The site on the cell division protein SepF, from the TACK group, poses a mixed chemical problem: a strand edge offers backbone hydrogen bonds, a hydrophobic patch lies beside it, and charged side chains line the rim. Every structure and outcome here is computed, with no measured affinity behind it.

Target sequence: MQTKKIGERPIYLKTFTLRNSKDIIEIKRDIEKNMIIIIRITPLAQRDVEELKMVVEDLYKSVTILGGDIARLGEERIIITPPEVKIWQSSQDAS

Starting minibinder: DDKEIEKAIKKSKKKVDKLDFPGLSEERKELIKLITPAALALLLIDPEAEVEIVIYRKKGELKVKVSGKSKKQEKIVKIFKKEFKEFLQ

Backbone model:
């Protein structure tokens, strides 16, 4: 695709701290904007791991519908990428 | 301490090695490889930082904007912009 005259889309990166399931609403909006999103999951993981699993599963569905990727980024974070960015994953990262 | 910041950036660059960029221009790949480790380095220093980093083109020039909530982001932004400027050379 030609990018010089038509304009290249900006590159967005946003960081979040996930504290509860209500935060999903804002994250889903950012997914629709094709952002790279880095989410700190530690507070929710320490408080309620089952809620974290449900939130991540919901985010996975939203990201997959739009063609993006989601994966663990170390122990404390997950990263969500737009369709133009793919994540190399090992079998250890699978749910 | 500037040495701790540099160490954080180096560590963060290793984490970005897992990203692949099918179909992107080399410029766009390099910009993502620049912006993502800078954000991760900020998060090592201020784990609760909530920032937005935008790289965009205005009048043919690449620009970077950083906004958000972090007491330490100004220092990281300064280092990131310096590295970004060197990349454009």

The starting design, our first running best, pairs its first strand with target residues 11 to 15 and lays its second helix across the patch. All changes are to the binder.

The first candidate has phenylalanine in place of Leu43, a second-helix residue against target Thr15, Ile38 and Arg77, and leucine in place of Val54, a strand residue on target Tyr12. The predicted binding call is a large loss. Phe43 adds target Arg40 but loses a hydrogen bond to Arg77, while Leu54 adds target Pro10. The ring may fit poorly, though neither change is isolated.

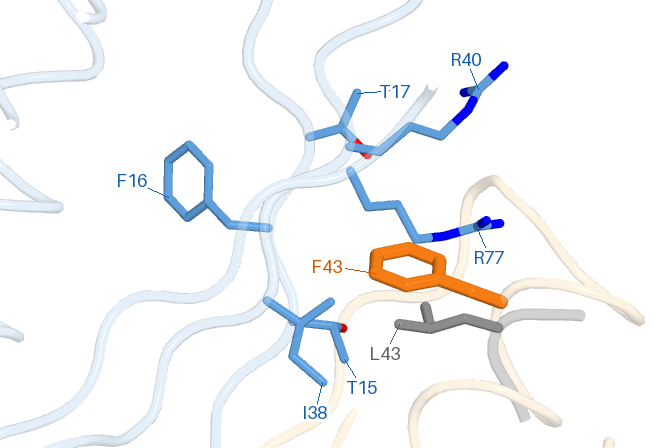
Phenylalanine (orange) in place of Leu43 (gray), with target residues including Thr15, Ile38 and Arg77 in blue. Dashes in these pictures mark polar contacts in a single prediction; the description keeps to bonds found in a majority of the models.

Next, on the second helix, come asparagine in place of Thr36, which touches target Leu13, and phenylalanine in place of Leu40, which touches target Ile38 and Leu73. The modelled bond with the target is far weaker than in the running best. No reliable bound arrangement emerges, so a buried amide or a crowded ring is only a guess.

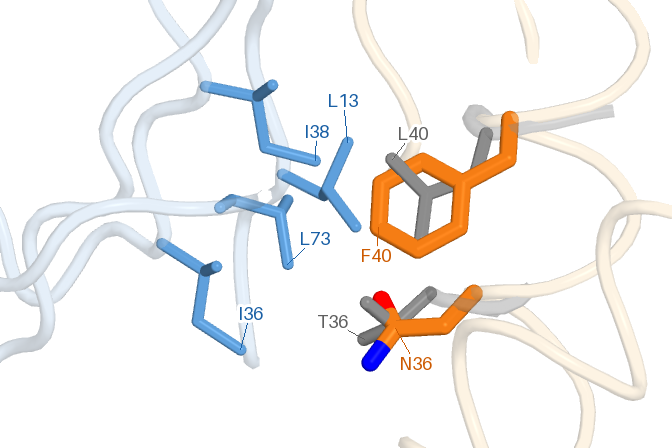
Asparagine in place of Thr36 and phenylalanine in place of Leu40, with target Leu13, Ile38 and Leu73.

This candidate puts leucine in place of Lys15, which grazes target Leu73 from the first helix, and phenylalanine in place of Leu44, which lacks a steady contact. Predicted affinity rises, and both changes are kept. Leu15 rests on target Gly74 and Phe44 on target Arg77, so either may help by burying more surface.

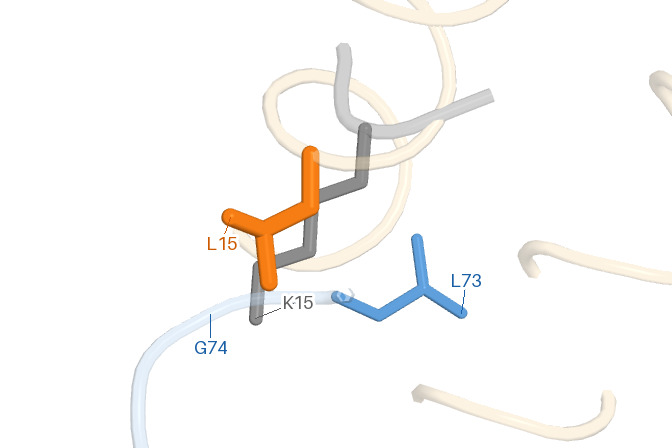
Leucine in place of Lys15, with target Leu73 and Gly74.

The loops receive aspartate in place of Phe21, which lies on target Val85 and Ile87, and phenylalanine in place of Pro47, which meets target Arg40. In the prediction, this binder greatly underperforms the running best. It cannot be placed with confidence. Charge beside hydrophobic residues, or loss of proline's rigidity, could be responsible.

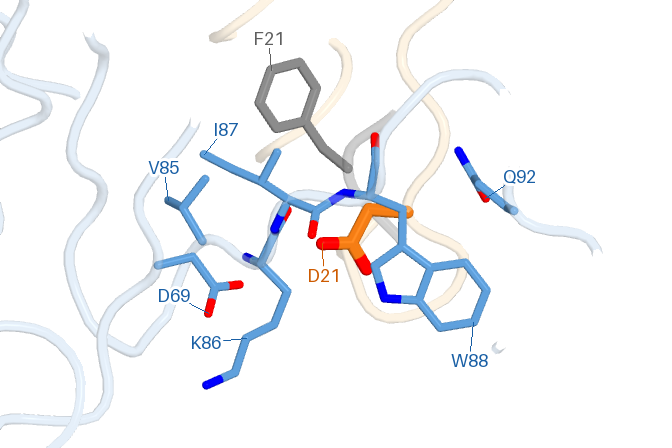
Aspartate in place of Phe21, laid onto the earlier pose, with target Val85 and Ile87.

Now come asparagine in place of Leu24, a loop residue against target Glu84, and phenylalanine in place of Leu31, a helix residue on target Ile11. The computed effect on binding is detrimental. Asn24 only brushes target residues 84 to 86, while Phe31 keeps Ile11 and adds target Ile6. Looser loop packing may outweigh that addition.

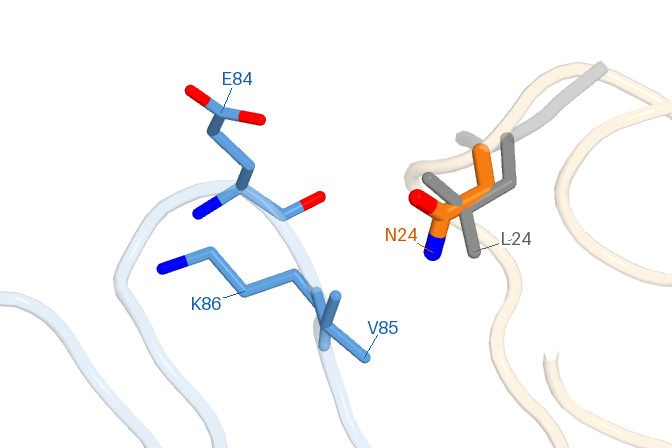
Asparagine in place of Leu24, with target Glu84, Val85 and Lys86.

The second helix takes isoleucine in place of Thr36, now just skimming target Leu13, Ile38 and Ile79, and glutamate in place of Pro37, which has no lasting contact. The predicted binding call is a gain, and both carry forward. The new isoleucine settles on target Ile79, while Glu37 finds no partner. Better hydrophobic filling and a helix relieved of proline are both plausible causes.

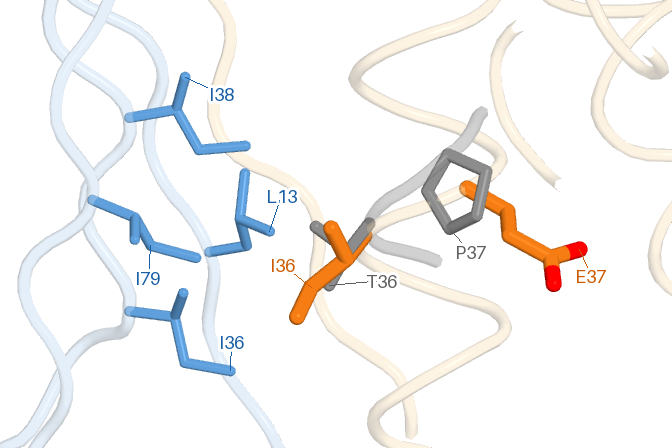
Isoleucine in place of Thr36 and glutamate in place of Pro37, with target Leu13, Ile38 and Ile79.

Another candidate has lysine in place of Pro22, a loop residue on target Lys86 and Trp88, and lysine in place of Arg57, currently without a steady partner. The modelled bond is about as strong as in the running best, which stands. Lys22 keeps Trp88 and bonds backbone to backbone with Lys86, while Lys57 forms a salt bridge with target Glu8. Competition from water may limit their value.

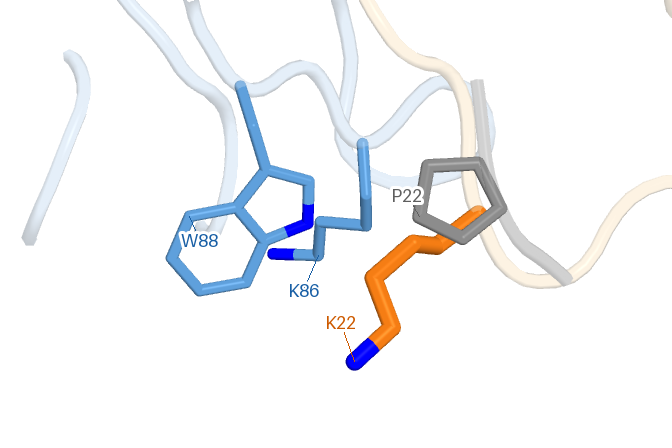
Lysine in place of Pro22, with target Lys86 and Trp88.

Methionine goes in place of Asp20, whose backbone bonds to target Trp88, and in place of Ile32, a helix residue on target Ile11, Ile36 and Val85. Predicted affinity stays level, and neither is kept. Met20 retains the backbone bond and adds packing on Trp88. Met32 touches the same residues as before, suggesting tolerance for different aliphatic shapes.

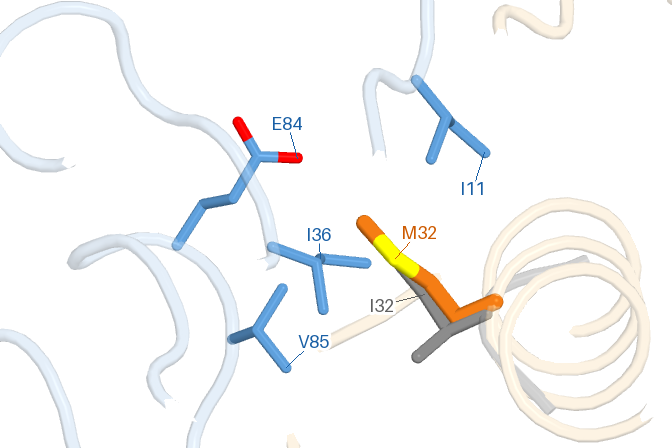
Methionine in place of Ile32, with target Ile11, Ile36 and Val85.

Next are alanine in place of Phe21, on target Val85 and Ile87, and asparagine in place of Val54, on target Tyr12. This binder is predicted to perform like the running best, which stays. Ala21 gives up the ring's packing, but binder Leu19 picks up Ile87, perhaps compensating. Asn54 still meets Tyr12.

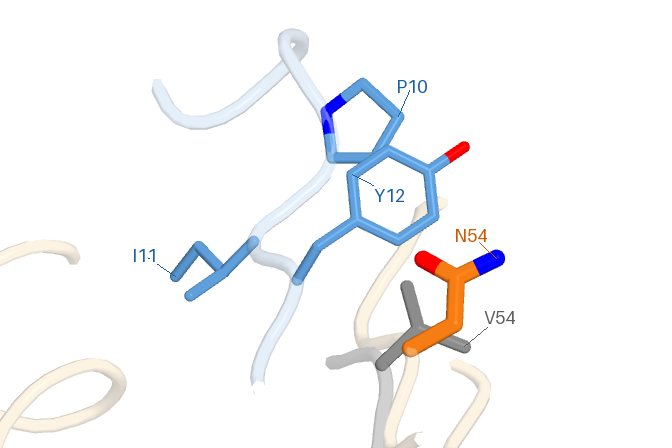
Asparagine in place of Val54, with target Pro10, Ile11 and Tyr12.

This candidate carries phenylalanine in place of Ala39, a helix residue facing target Leu13, and tryptophan in place of Pro47, now only lightly touching target Thr17, Arg40 and Arg77. The computed effect on binding is strongly detrimental. Phe39 spreads over target Leu13, Lys14 and Thr15, and Trp47 meets Arg77. Binder Ile36 leaves target Ile79, suggesting that added bulk disturbs the helix's seating.

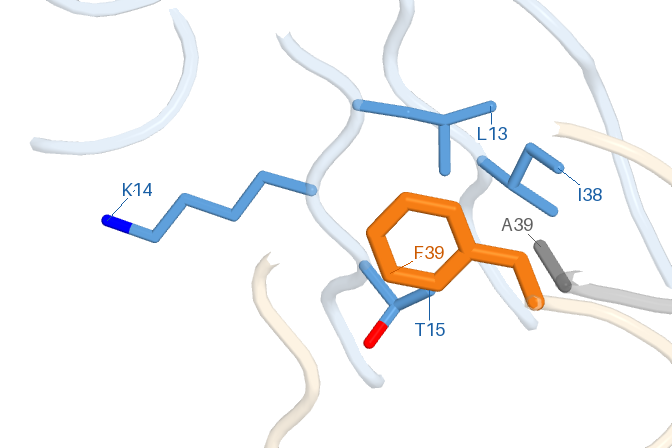
Phenylalanine in place of Ala39, with target Leu13, Lys14 and Thr15.

Then come serine in place of Leu19, a loop residue on target Gln89, and tyrosine in place of Ile35, a helix residue on target Ile11 and Leu13. The predicted binding call is a large loss. Ser19 disengages, and Tyr35 trades Leu13 for target Ile36. Binder Phe21, Leu31 and Leu40 also lose contacts, possibly through crowding by tyrosine or a loosened loop.

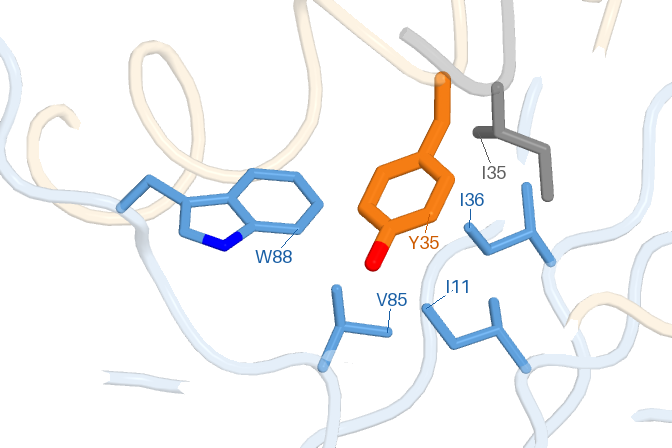
Tyrosine in place of Ile35, the old binder laid onto the new pose, with target Ile11 and Ile36.

Another pairs alanine in place of Leu19, on target Gln89, with isoleucine in place of Ala39, on target Leu13. The modelled bond is far weaker than in the running best. Ala19 holds no contact, and Ile39 adds target Ile38 as the binder shifts and its Leu40 loses that residue. Either excess bulk at 39 or the missing leucine could explain this.

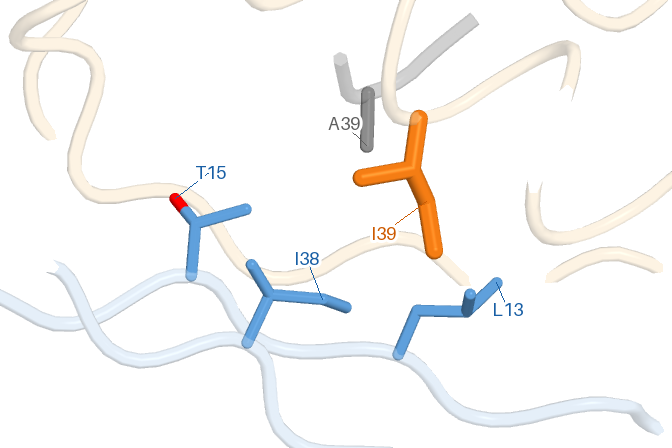
Isoleucine in place of Ala39, with target Leu13, Thr15 and Ile38.

Lysine in place of Glu26, on the second helix, accompanies valine in place of Gly68, on the second strand. Neither old residue steadily touches the target. Predicted affinity rises, and both are kept. The new residues make no steady contact either, although binder Glu48 gains salt bridges to target Arg19 and Arg40 while some contacts along the first strand lapse. Direct contacts do not explain the gain, but valine may stabilize its strand.

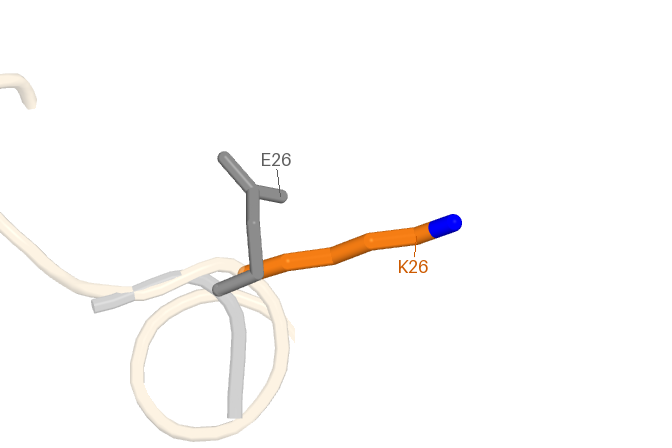
Lysine in place of Glu26, with no target residue near enough to draw.

One loop takes tyrosine in place of Asp20, backbone-bonded to target Trp88, and glutamate in place of Pro22, which leans on that tryptophan. The binder is expected to perform like the running best, and is set aside. Both new residues touch Trp88, and Glu22 bonds to the backbone of target Lys86. Tyr20 preserves its backbone bond, which probably matters more than the side chain.

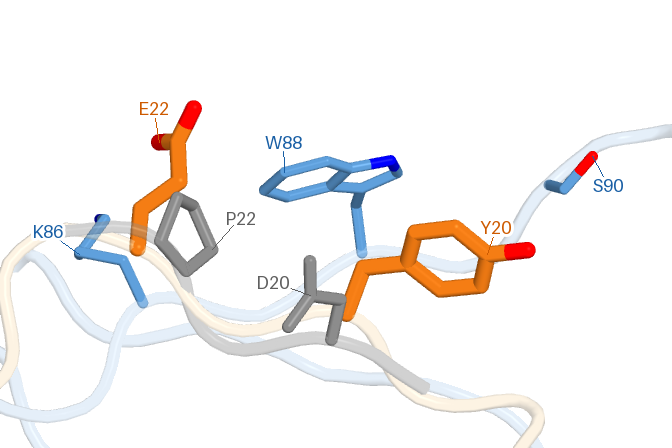
Tyrosine in place of Asp20 and glutamate in place of Pro22, with target Lys86 and Trp88.

Next come serine in place of Asp17, a first-helix residue without a steady contact, and valine in place of Ile32, on target Ile11 and Val85. The computed effect on binding is neutral, so neither carries forward. Ser17 stays unengaged, and Val32 seems large enough to serve the same partners.

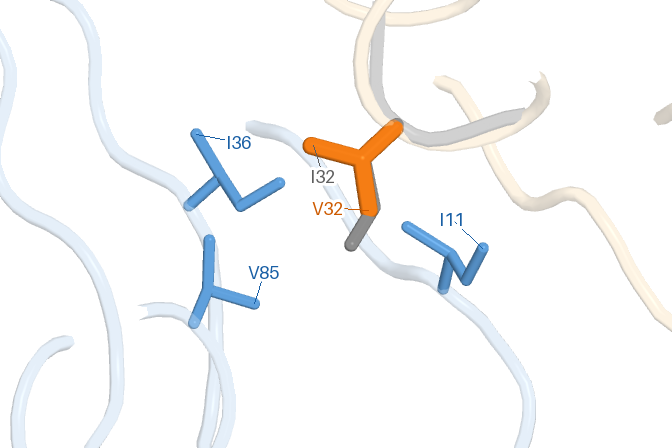
Valine in place of Ile32, with target Ile11, Ile36 and Val85.

This candidate has tyrosine in place of Leu15, now grazing target Leu73 and Gly74, and leucine in place of Ile53, whose backbone pairs with target Leu13. Predicted affinity stays level, and the running best stands. Tyr15 packs more fully on Leu73 and Gly74 without evident benefit. Leu53 keeps the strand pairing, presumably because it runs through the backbone.

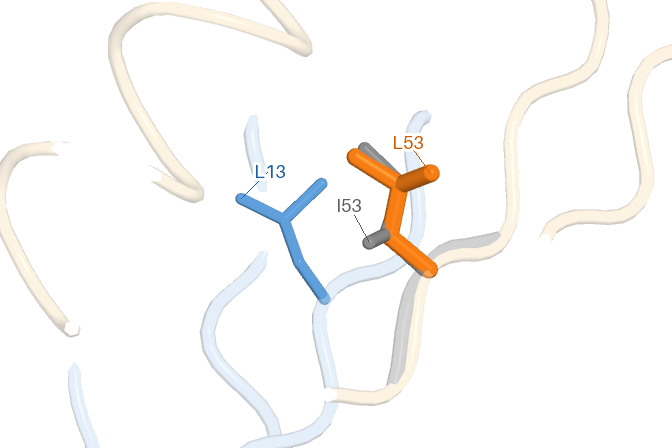
Leucine in place of Ile53, with target Leu13.

The overall best carries Leu15, Lys26, Ile36, Glu37, Phe44 and Val68. It is predicted to bind far better than the start, with a confidently modelled interface.

Final sequence: DDKEIEKAIKKSKKLVDKLDFPGLSKERKELIKLIIEAALALLFIDPEAEVEIVIYRKKGELKVKVSVKSKKQEKIVKIFKKEFKEFLQ

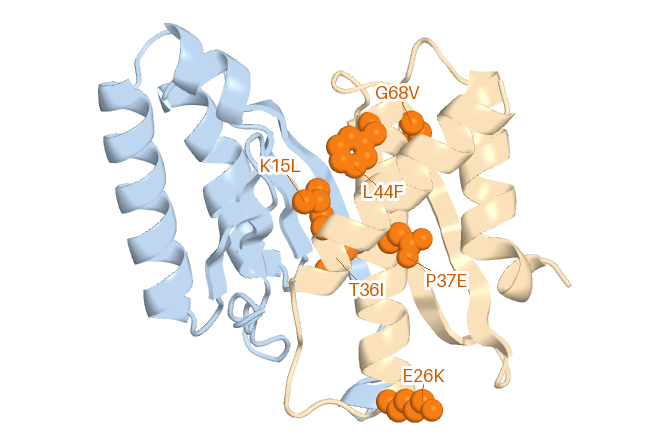
The final complex, with the target pale blue, the binder pale orange and the changed side chains as orange spheres.

The predictions favor a binder whose residues 51, 53 and 55 pair by backbone with target Thr15, Leu13 and Ile11, beside an aliphatic helix face. Binder Leu31, Ile32 and Ile35 cover target Ile11, Ile36 reaches target Ile79, small Ala39 sits on target Leu13, and Leu40 and Leu43 extend to target Leu73 and Arg77. At the rim, binder Arg28 complements target Glu84, and Glu48 complements target Arg19 and Arg40. The binder's loop at 19 to 22 follows target residues 85 to 89.

Binder positions 20 and 22 tolerate varied side chains, and 32 accepts methionine or valine. Residues that suit their helix or strand may help even without touching the target. With the caution that every change is tested in a pair, the predictions argue against bulk at 39, aromatic rings at 35, 40, 43 and 47, small residues at 19, aspartate at 21, and asparagine at 24 or 36.